# Side-chain changes in a minibinder against a Pseudomonas antitoxin

The starting design is a 64-residue minibinder that lays two helices against the antitoxin Xre/MbcA/ParS-like toxin-binding domain-containing protein from Pseudomonas.

Target: MPSAKVPRLTGLKKLEGKPLELLLRGQDTGDDPMLILRCTSEGFELLDVVNMIATSELYQQGEMVKRITGKSVRTVRRLLKEGASVRLDTPQSVIAYQYAAALELAIEVFGRQAKAESWLEQRATYFYGYVPLDLVGHALGFRMVEEYLNQIKYGVYQ

Starting binder: SFYSGLTPEELQDFEELQLELIELSQQASRSSSSSSEKSRRRRRYREVMEKLSPYYTKIFSALQ

Predicted complex (target, then binder):
């Protein structure tokens, strides 16, 4: 249950890196069209997801780790405290990719991270009052968000 | 605070490792890098993550 009272996953100072770039360890999808399939089939390491989340004040809210992993902040903190290498399964990794890609694309499109995060968390008329952040958690919803952002991107660069 | 499990010296090292991680990911995403340069950066990325891991353990252990 997400709420303003759910504790943050980490209190880390915001990382100035790009969310998808960090999640993928800088691997470039342009060089390898099968990259995302392989990464999500293998599963992302939890620490890479933590680094991606740390790029965003919005994503550091405790709701995000539950959206991605299906686990509470308390459970995820326990796993990180134990020091074990933890990998997400394929469904969790697909969701992590979707959130990282949506945030990075929104930042590119809106030019400022604060604007991108504000847009992601507010109801959108284009999506019939749905919140983009909620749509991104579903593969079809992510595709809608990605297509919308790309339409804006192409219009900006005409 | 989230960093209470680290000494000031450890915190400085942690932050420097985080900055190196960001720089490595930016360099690794360049499309013009040779195969050997990409391999070298991926090895270093793994090394930096291995050094960061125990700091994360200390940080989260101190939250109790």
């Amino acid at each position: 249950m997400p709420s303003a009272k759910v504790p943050r996953l980490t209190g880390l100072k915001k990382l100035e890196g790009k969310p998808l770039e960090l999640l993928l360890r800088g691997q470039d999808t342009g060089d390898d069209p099968m990259l995302i399939l392989r990464c999500t089939s293998e599963g992302f390491e939890l620490l890479d997801v933590v680094n991606m989340i740390a790029t965003s004040e919005l994503y550091q809210q405790g709701e995000m780790v539950k959206r991605i992993t299906g686990k509470s902040v308390r459970t995820v903190r326990r796993l990180l405290k134990e020091g074990a290498s933890v990998r997400l399964d394929t469904p969790q990794s697909v969701i992590a990719y979707q959130y990282a890609a949506a945030l990075e694309l929104a930042i590119e499109v809106f030019g400022r991270q604060a604007k991108a995060e504000s847009w992601l968390e507010q109801r959108a008329t284009y999506f019939y009052g749905y919140v983009p952040l909620d749509l991104v958690g579903h593969a079809l919803g992510f595709r809608m968000v990605e297509e919308y952002l790309n339409q804006i991107k192409y219009g900006v660069y005409q | 605070s989230f960093y209470s499990g680290l000494t000031p010296e450890e915190l400085q090292d942690f932050e420097e490792l985080q900055l190196e991680l960001i720089e490595l990911s930016q360099q690794a995403s360049r499309s013009s890098s040779s195969s050997s340069e990409k391999s070298r950066r991926r090895r270093r990325y793994r090394e930096v993550m291995e050094k960061l891991s125990p700091y994360y353990t200390k940080i989260f252990s101190a939250l109790q």

Helix 1 runs past target L12, L15, E21 and G26, while helix 2 crosses target R25, L47 and N51 to reach target R77, L80 and K81. Every structure and binding outcome here is computed rather than measured. Each round modifies the baseline, meaning the best design so far, and residues belong to the binder unless labelled as the target's.

## Round 1: E10D+E16R+S29R

In helix 1, E10 and E16 have no consistent partners, while S29 hydrogen-bonds to target E21 and, backbone to backbone, to target G26. Predicted binding is greatly reduced, with no reliable pose. Arginine may be too bulky for this close approach, though its effect is not isolated.

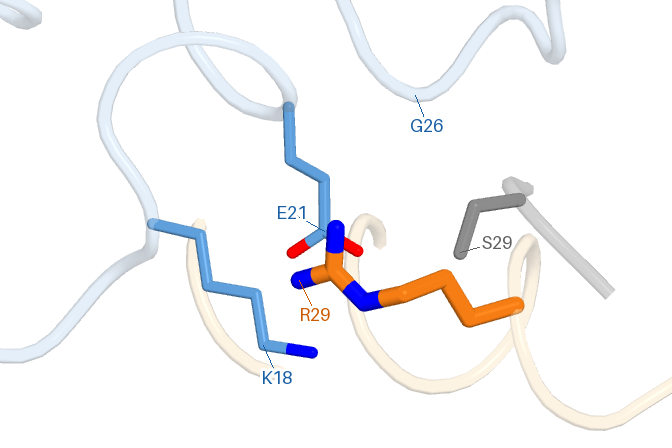
S29R laid onto the earlier pose near target K18, E21 and G26, with the old side chain gray, the new one orange and target residues blue. Each close-up shows one of several predicted models, with close polar atoms joined by dashes; the text counts only contacts that most of the models share.

## Round 2: Q26N+S29K+L63D

Q26 grazes target E21, S29 bonds to it, and L63 in helix 2 leans on target R77. The variant ranks far worse and cannot be placed with confidence. A long, positive side chain at 29 is again a suspect, despite the acidic partner nearby.

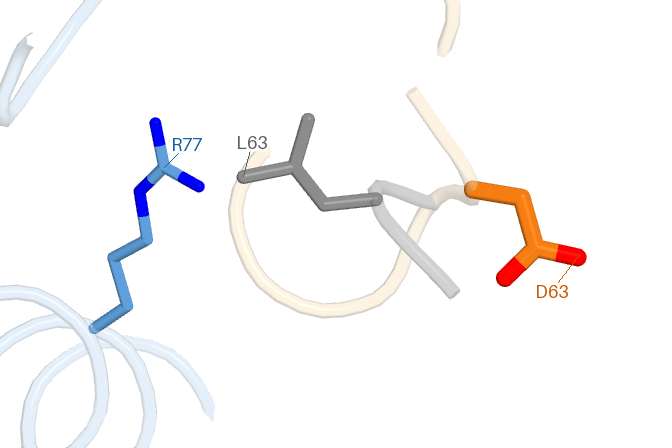
L63D laid onto the earlier pose beside target R77.

## Round 3: Q18M

Q18 in helix 1 rests against target L15. Predicted binding is much weaker. Methionine would seem to suit a leucine neighbor, and no dependable pose emerges to explain the loss.

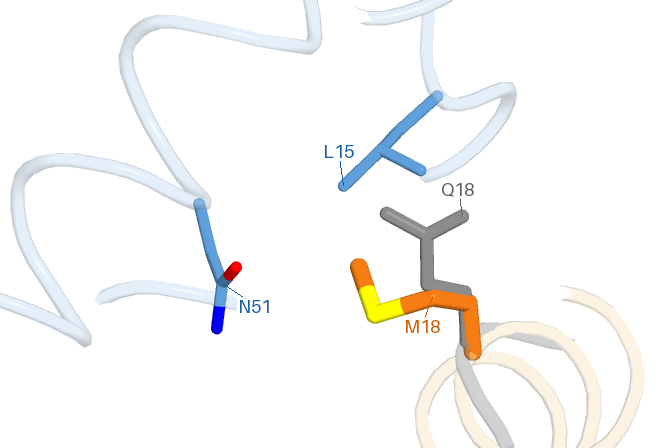
Q18M laid onto the earlier pose near target L15 and N51.

## Round 4: S25A+S29R+M49L

Both serines contact target E21, and M49 in helix 2 meets target L47. This combination ranks far worse, and its placement is uncertain. Replacing S29 is the common thread with rounds 1 and 2, which suggests, without proving, that serine fits there.

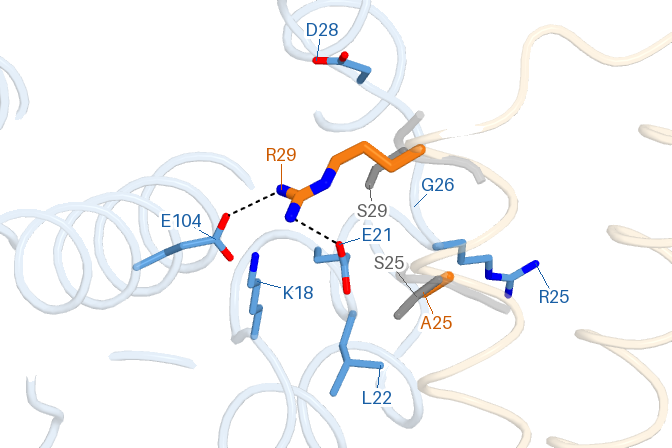
S29R and S25A with target K18, E21, L22, R25, G26, D28 and E104.

## Round 5: Y45I

Y45 in helix 2 lies against target R25 and hydrogen-bonds to the backbone of target L22. The change sharply reduces predicted binding and leaves no trustworthy pose. Isoleucine probably cannot replace the ring's reach and flat face.

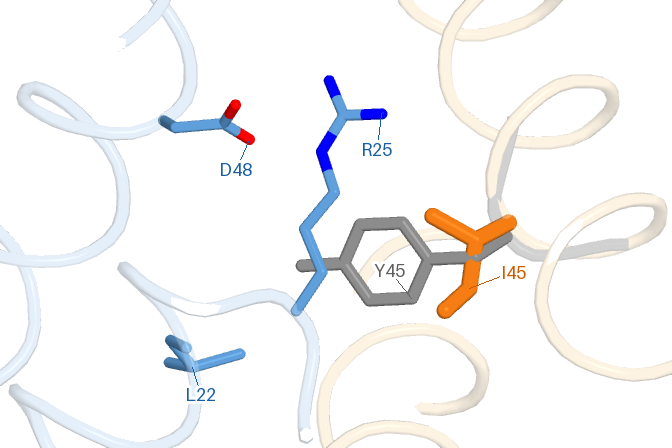
Y45I laid onto the earlier pose near target L22, R25 and D48.

## Round 6: M49Q

M49 makes a nonpolar contact with target L47. With glutamine, the design ranks far worse. The pose is unresolved, but a polar tip at this length may sit poorly beside the leucine.

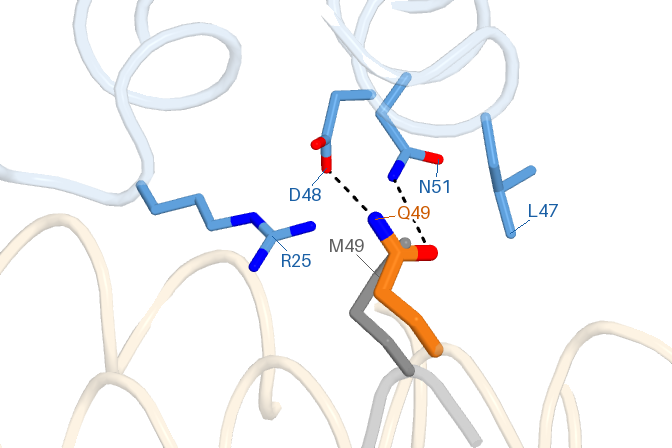
M49Q with target R25, L47, D48 and N51.

## Round 7: P8D+Q64E

P8 in helix 1 has no lasting contact, and the terminal Q64 hydrogen-bonds to target K81. Predicted binding is essentially unchanged, so the starting design remains the baseline. Neither new residue holds onto the target, and Y45 loses its hydrogen bond, hinting that its ring matters more than that bond.

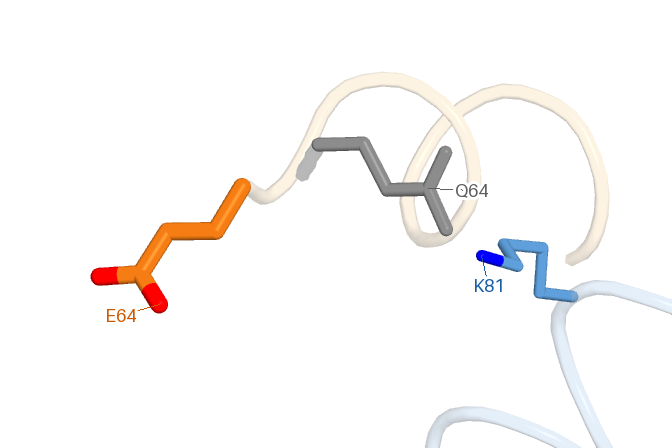
Q64E beside target K81.

## Round 8: F2M+F14E+Y56R

F2 in the opening loop touches target T10 and G11. F14 in helix 1 and Y56 in helix 2 cover target L12, and Y56 also meets target L47 and bonds to target N51. Predicted binding is far weaker, without a credible pose. Putting charges against these leucines is a likely cause.

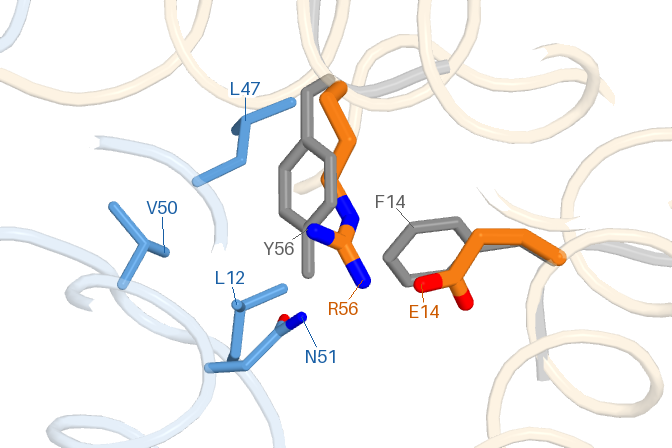
Y56R and F14E laid onto the earlier pose near target L12, L47, V50 and N51.

## Round 9: R42M+S53K+Q64E

In helix 2, R42 only brushes target Q27 and S53 target L47, while Q64 bonds to target K81. Predicted binding is improved, and this becomes the baseline.

M42 lies against target R25 and Q27, K53 contacts target L47 and forms a salt bridge with target E45, and E64 pairs with target K81. Y45 again loses its hydrogen bond. Better charge matching and fuller packing plausibly contribute, but no single change can take the credit.

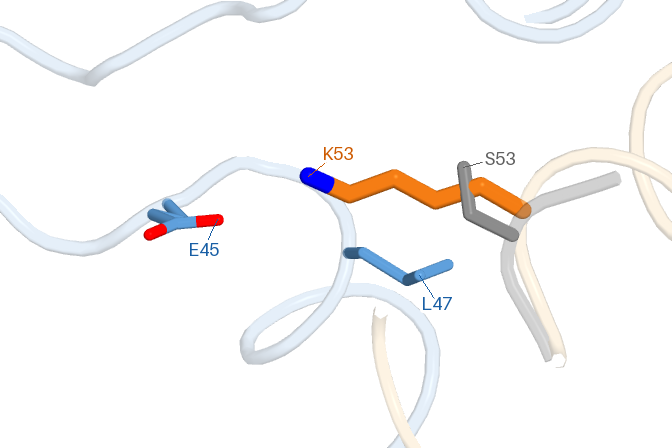
S53K with target E45 and L47.

## Round 10: Q18K

Q18 still sits against target L15. The variant ranks about the same and is not kept. Lysine preserves that contact, probably through its hydrocarbon stem, although F2 leaves target L12 and Y56 loses its bond to target N51.

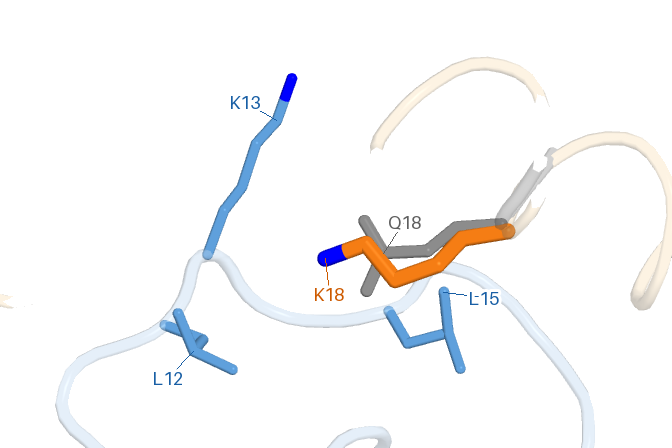
Q18K with target L12, K13 and L15.

## Round 11: Y56L+T57V

Y56 spans target L12, L47 and N51, and its neighbor T57 touches target K81. A large reduction in predicted binding follows. V57 keeps its contact, but L56 reaches only target L47. F2 also leaves target T10 and L12, though I59 picks up the latter. Losing tyrosine's reach and hydroxyl is the likelier explanation.

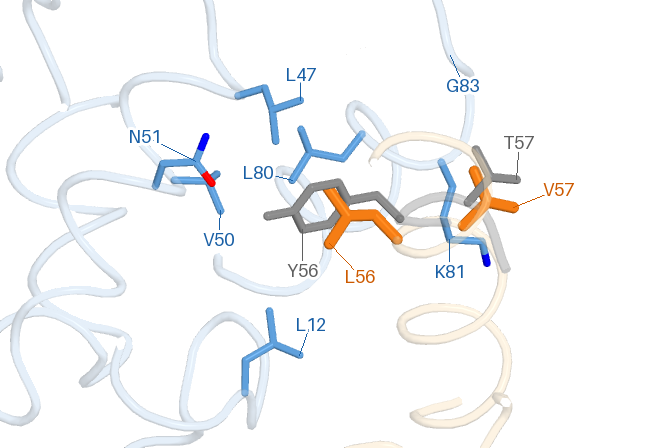
Y56L and T57V with target L12, L47, V50, N51, L80, K81 and G83.

## Round 12: Q18M+T57V

Q18 contacts target L15, and T57 target K81. The pair ranks better and is carried forward.

M18 stays on target L15, while V57 only skims target L80, K81 and G83. F2 trades target T10 for K13, Y3 gains a backbone hydrogen bond with target G11, and I59 meets that glycine too. The gain may come from these adjustments. Both changes appeared in much poorer variants earlier, so their value seems to depend on the surrounding sequence.

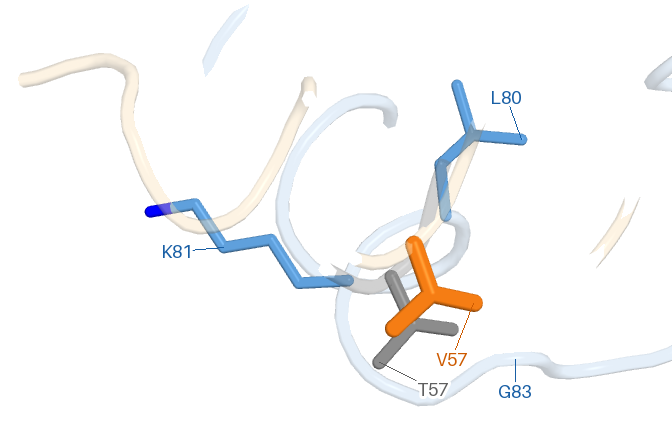
T57V with target L80, K81 and G83.

## Round 13: F2L+S61A+L63I

F2 now touches target R8, G11, L12 and K13. Late in helix 2, S61 grazes target K81 and L63 meets target T10 and R77. Predicted binding is weaker. A61 contacts target K81 and I63 target R77, but L2 disengages, and Y3 and I59 lose their links to target G11. The aromatic ring may be what anchors the loop.

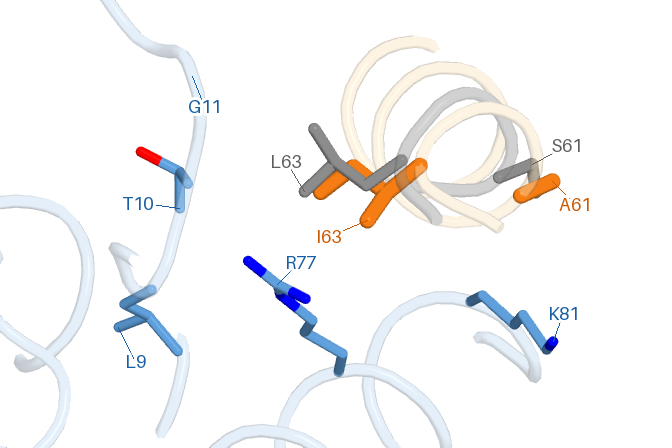
L63I and S61A with target L9, T10, G11, R77 and K81.

## Round 14: F2M+L21V+F60L

F2 holds the same patch, L21 in helix 1 brushes target N51, and F60 in helix 2 sits among target T10, R77, L80 and K81. The result ranks worse.

L60 keeps those partners and V21 grazes target L22, but M2 finds no stable contact. The Y3 and I59 links to target G11 vanish again, and M42 leaves target Q27. New contacts from Y45 to target D48 and V57 to target K81 apparently do not compensate. Losing F2 is again a plausible cause.

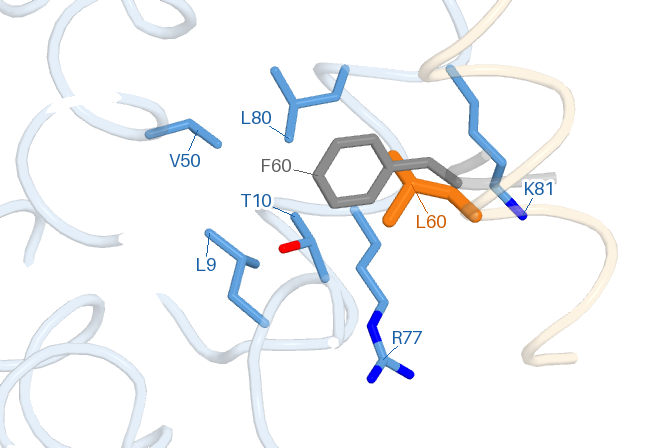
F60L with target L9, T10, V50, R77, L80 and K81.

## Round 15: M49N

M49 rests on target L47. Predicted binding is stronger, making this the baseline.

N49 retains that contact and adds a hydrogen bond to target N51. The pose shifts: F2 and Y3 give up contacts along target G11 to K13, with F2 moving to target A54 and Q60 and Y3 bonding to the backbone of target A54. Asparagine's shorter arm may position its amide better than glutamine's in round 6, although the baselines differ.

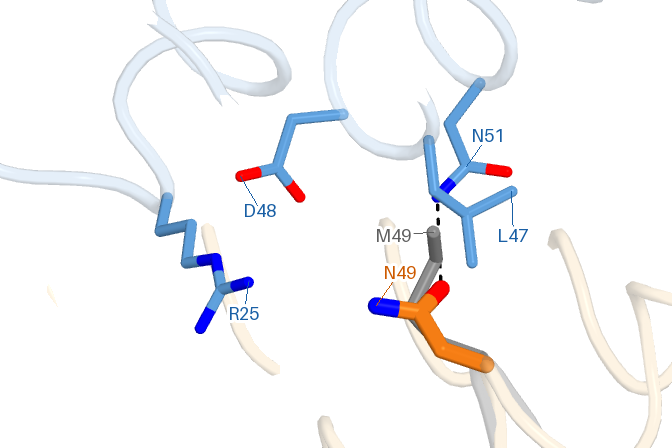
M49N with the old binder laid onto the new pose, near target R25, L47, D48 and N51.

## Round 16: F2Q+M18S+S61H

In the shifted pose, F2 contacts target A54 and Q60, M18 meets target N51, and S61 skims target R77. Predicted binding is greatly reduced.

Q2 only grazes target L12, S18 loses contact, and H61 meets target K81. The pose moves again, gaining some contacts but breaking Y3's bonds to target A54 and Q60 and Y56's packing against target N51. Removing hydrophobic bulk at 2 and 18 probably unsettles this region.

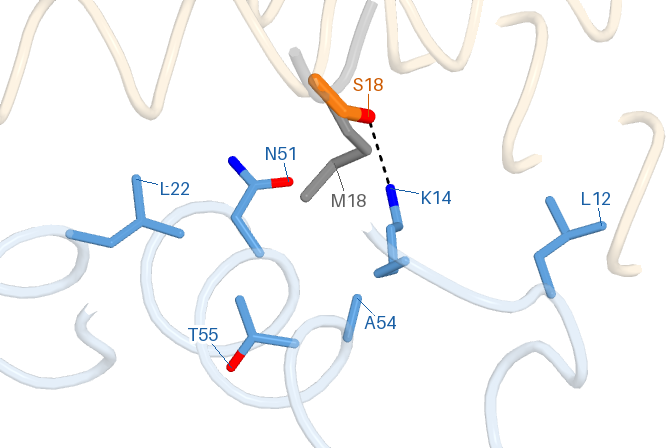
M18S with target L12, K14, L22, N51, A54 and T55.

## Round 17: Q26S

Q26 lies at the fringe of target E21. Predicted binding is about the same, and the baseline stays. S26 makes an equally faint contact, suggesting that this position contributes little.

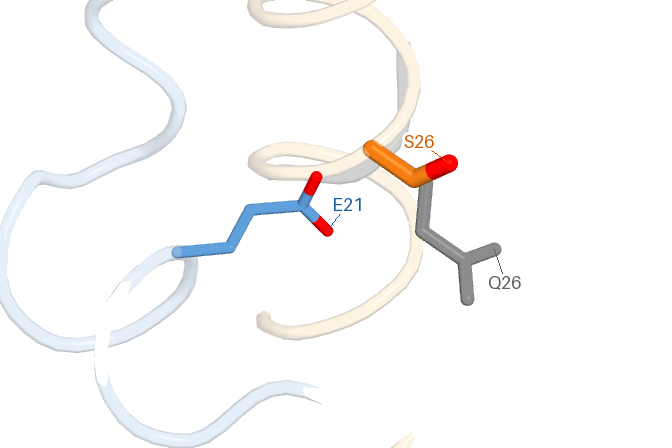
Q26S beside target E21.

## The final design: Q18M+R42M+M49N+S53K+T57V+Q64E

The best design comes from round 15. It ranks far better than the start, and its interface is confidently predicted.

Final binder: SFYSGLTPEELQDFEELMLELIELSQQASRSSSSSSEKSRRMRRYREVNEKLKPYYVKIFSALE

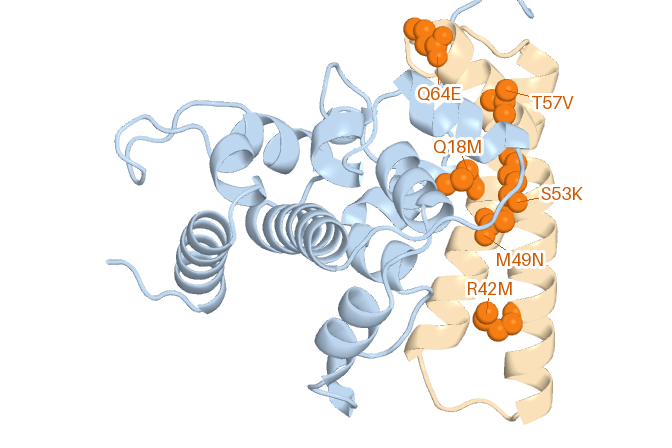
The final complex, with the target pale blue, the binder pale orange and side chains that differ from the start as orange spheres.

## What this target wants

The predictions favor an aromatic face on helix 2: Y45 against target R25, Y56 across target L47, V50, N51, A54 and L80, and F60 in the largely nonpolar patch around target V65, V73 and V76. In the opening loop, F2 and Y3 engage target A54 and Q60. Of these rings, only Y45 is tested alone.

Around them, the favored design has a short amide at 49 bonding to target N51, methionine at 18, valine at 57 and a small serine at 29 beside target E21 and G26. Lysine at 53 and glutamate at 64 fit too, though their partners depend on the pose: K53 ends up bonding to the backbone of target G83, and E64 pairs with target R77.

The predictions argue against long, positive residues at 29, charges at 14 and 56, and removing the rings at 2, 45 or 56, although most of that evidence comes from combined changes. As Q18M shows, a change that ranks poorly on one baseline can still belong in a better design.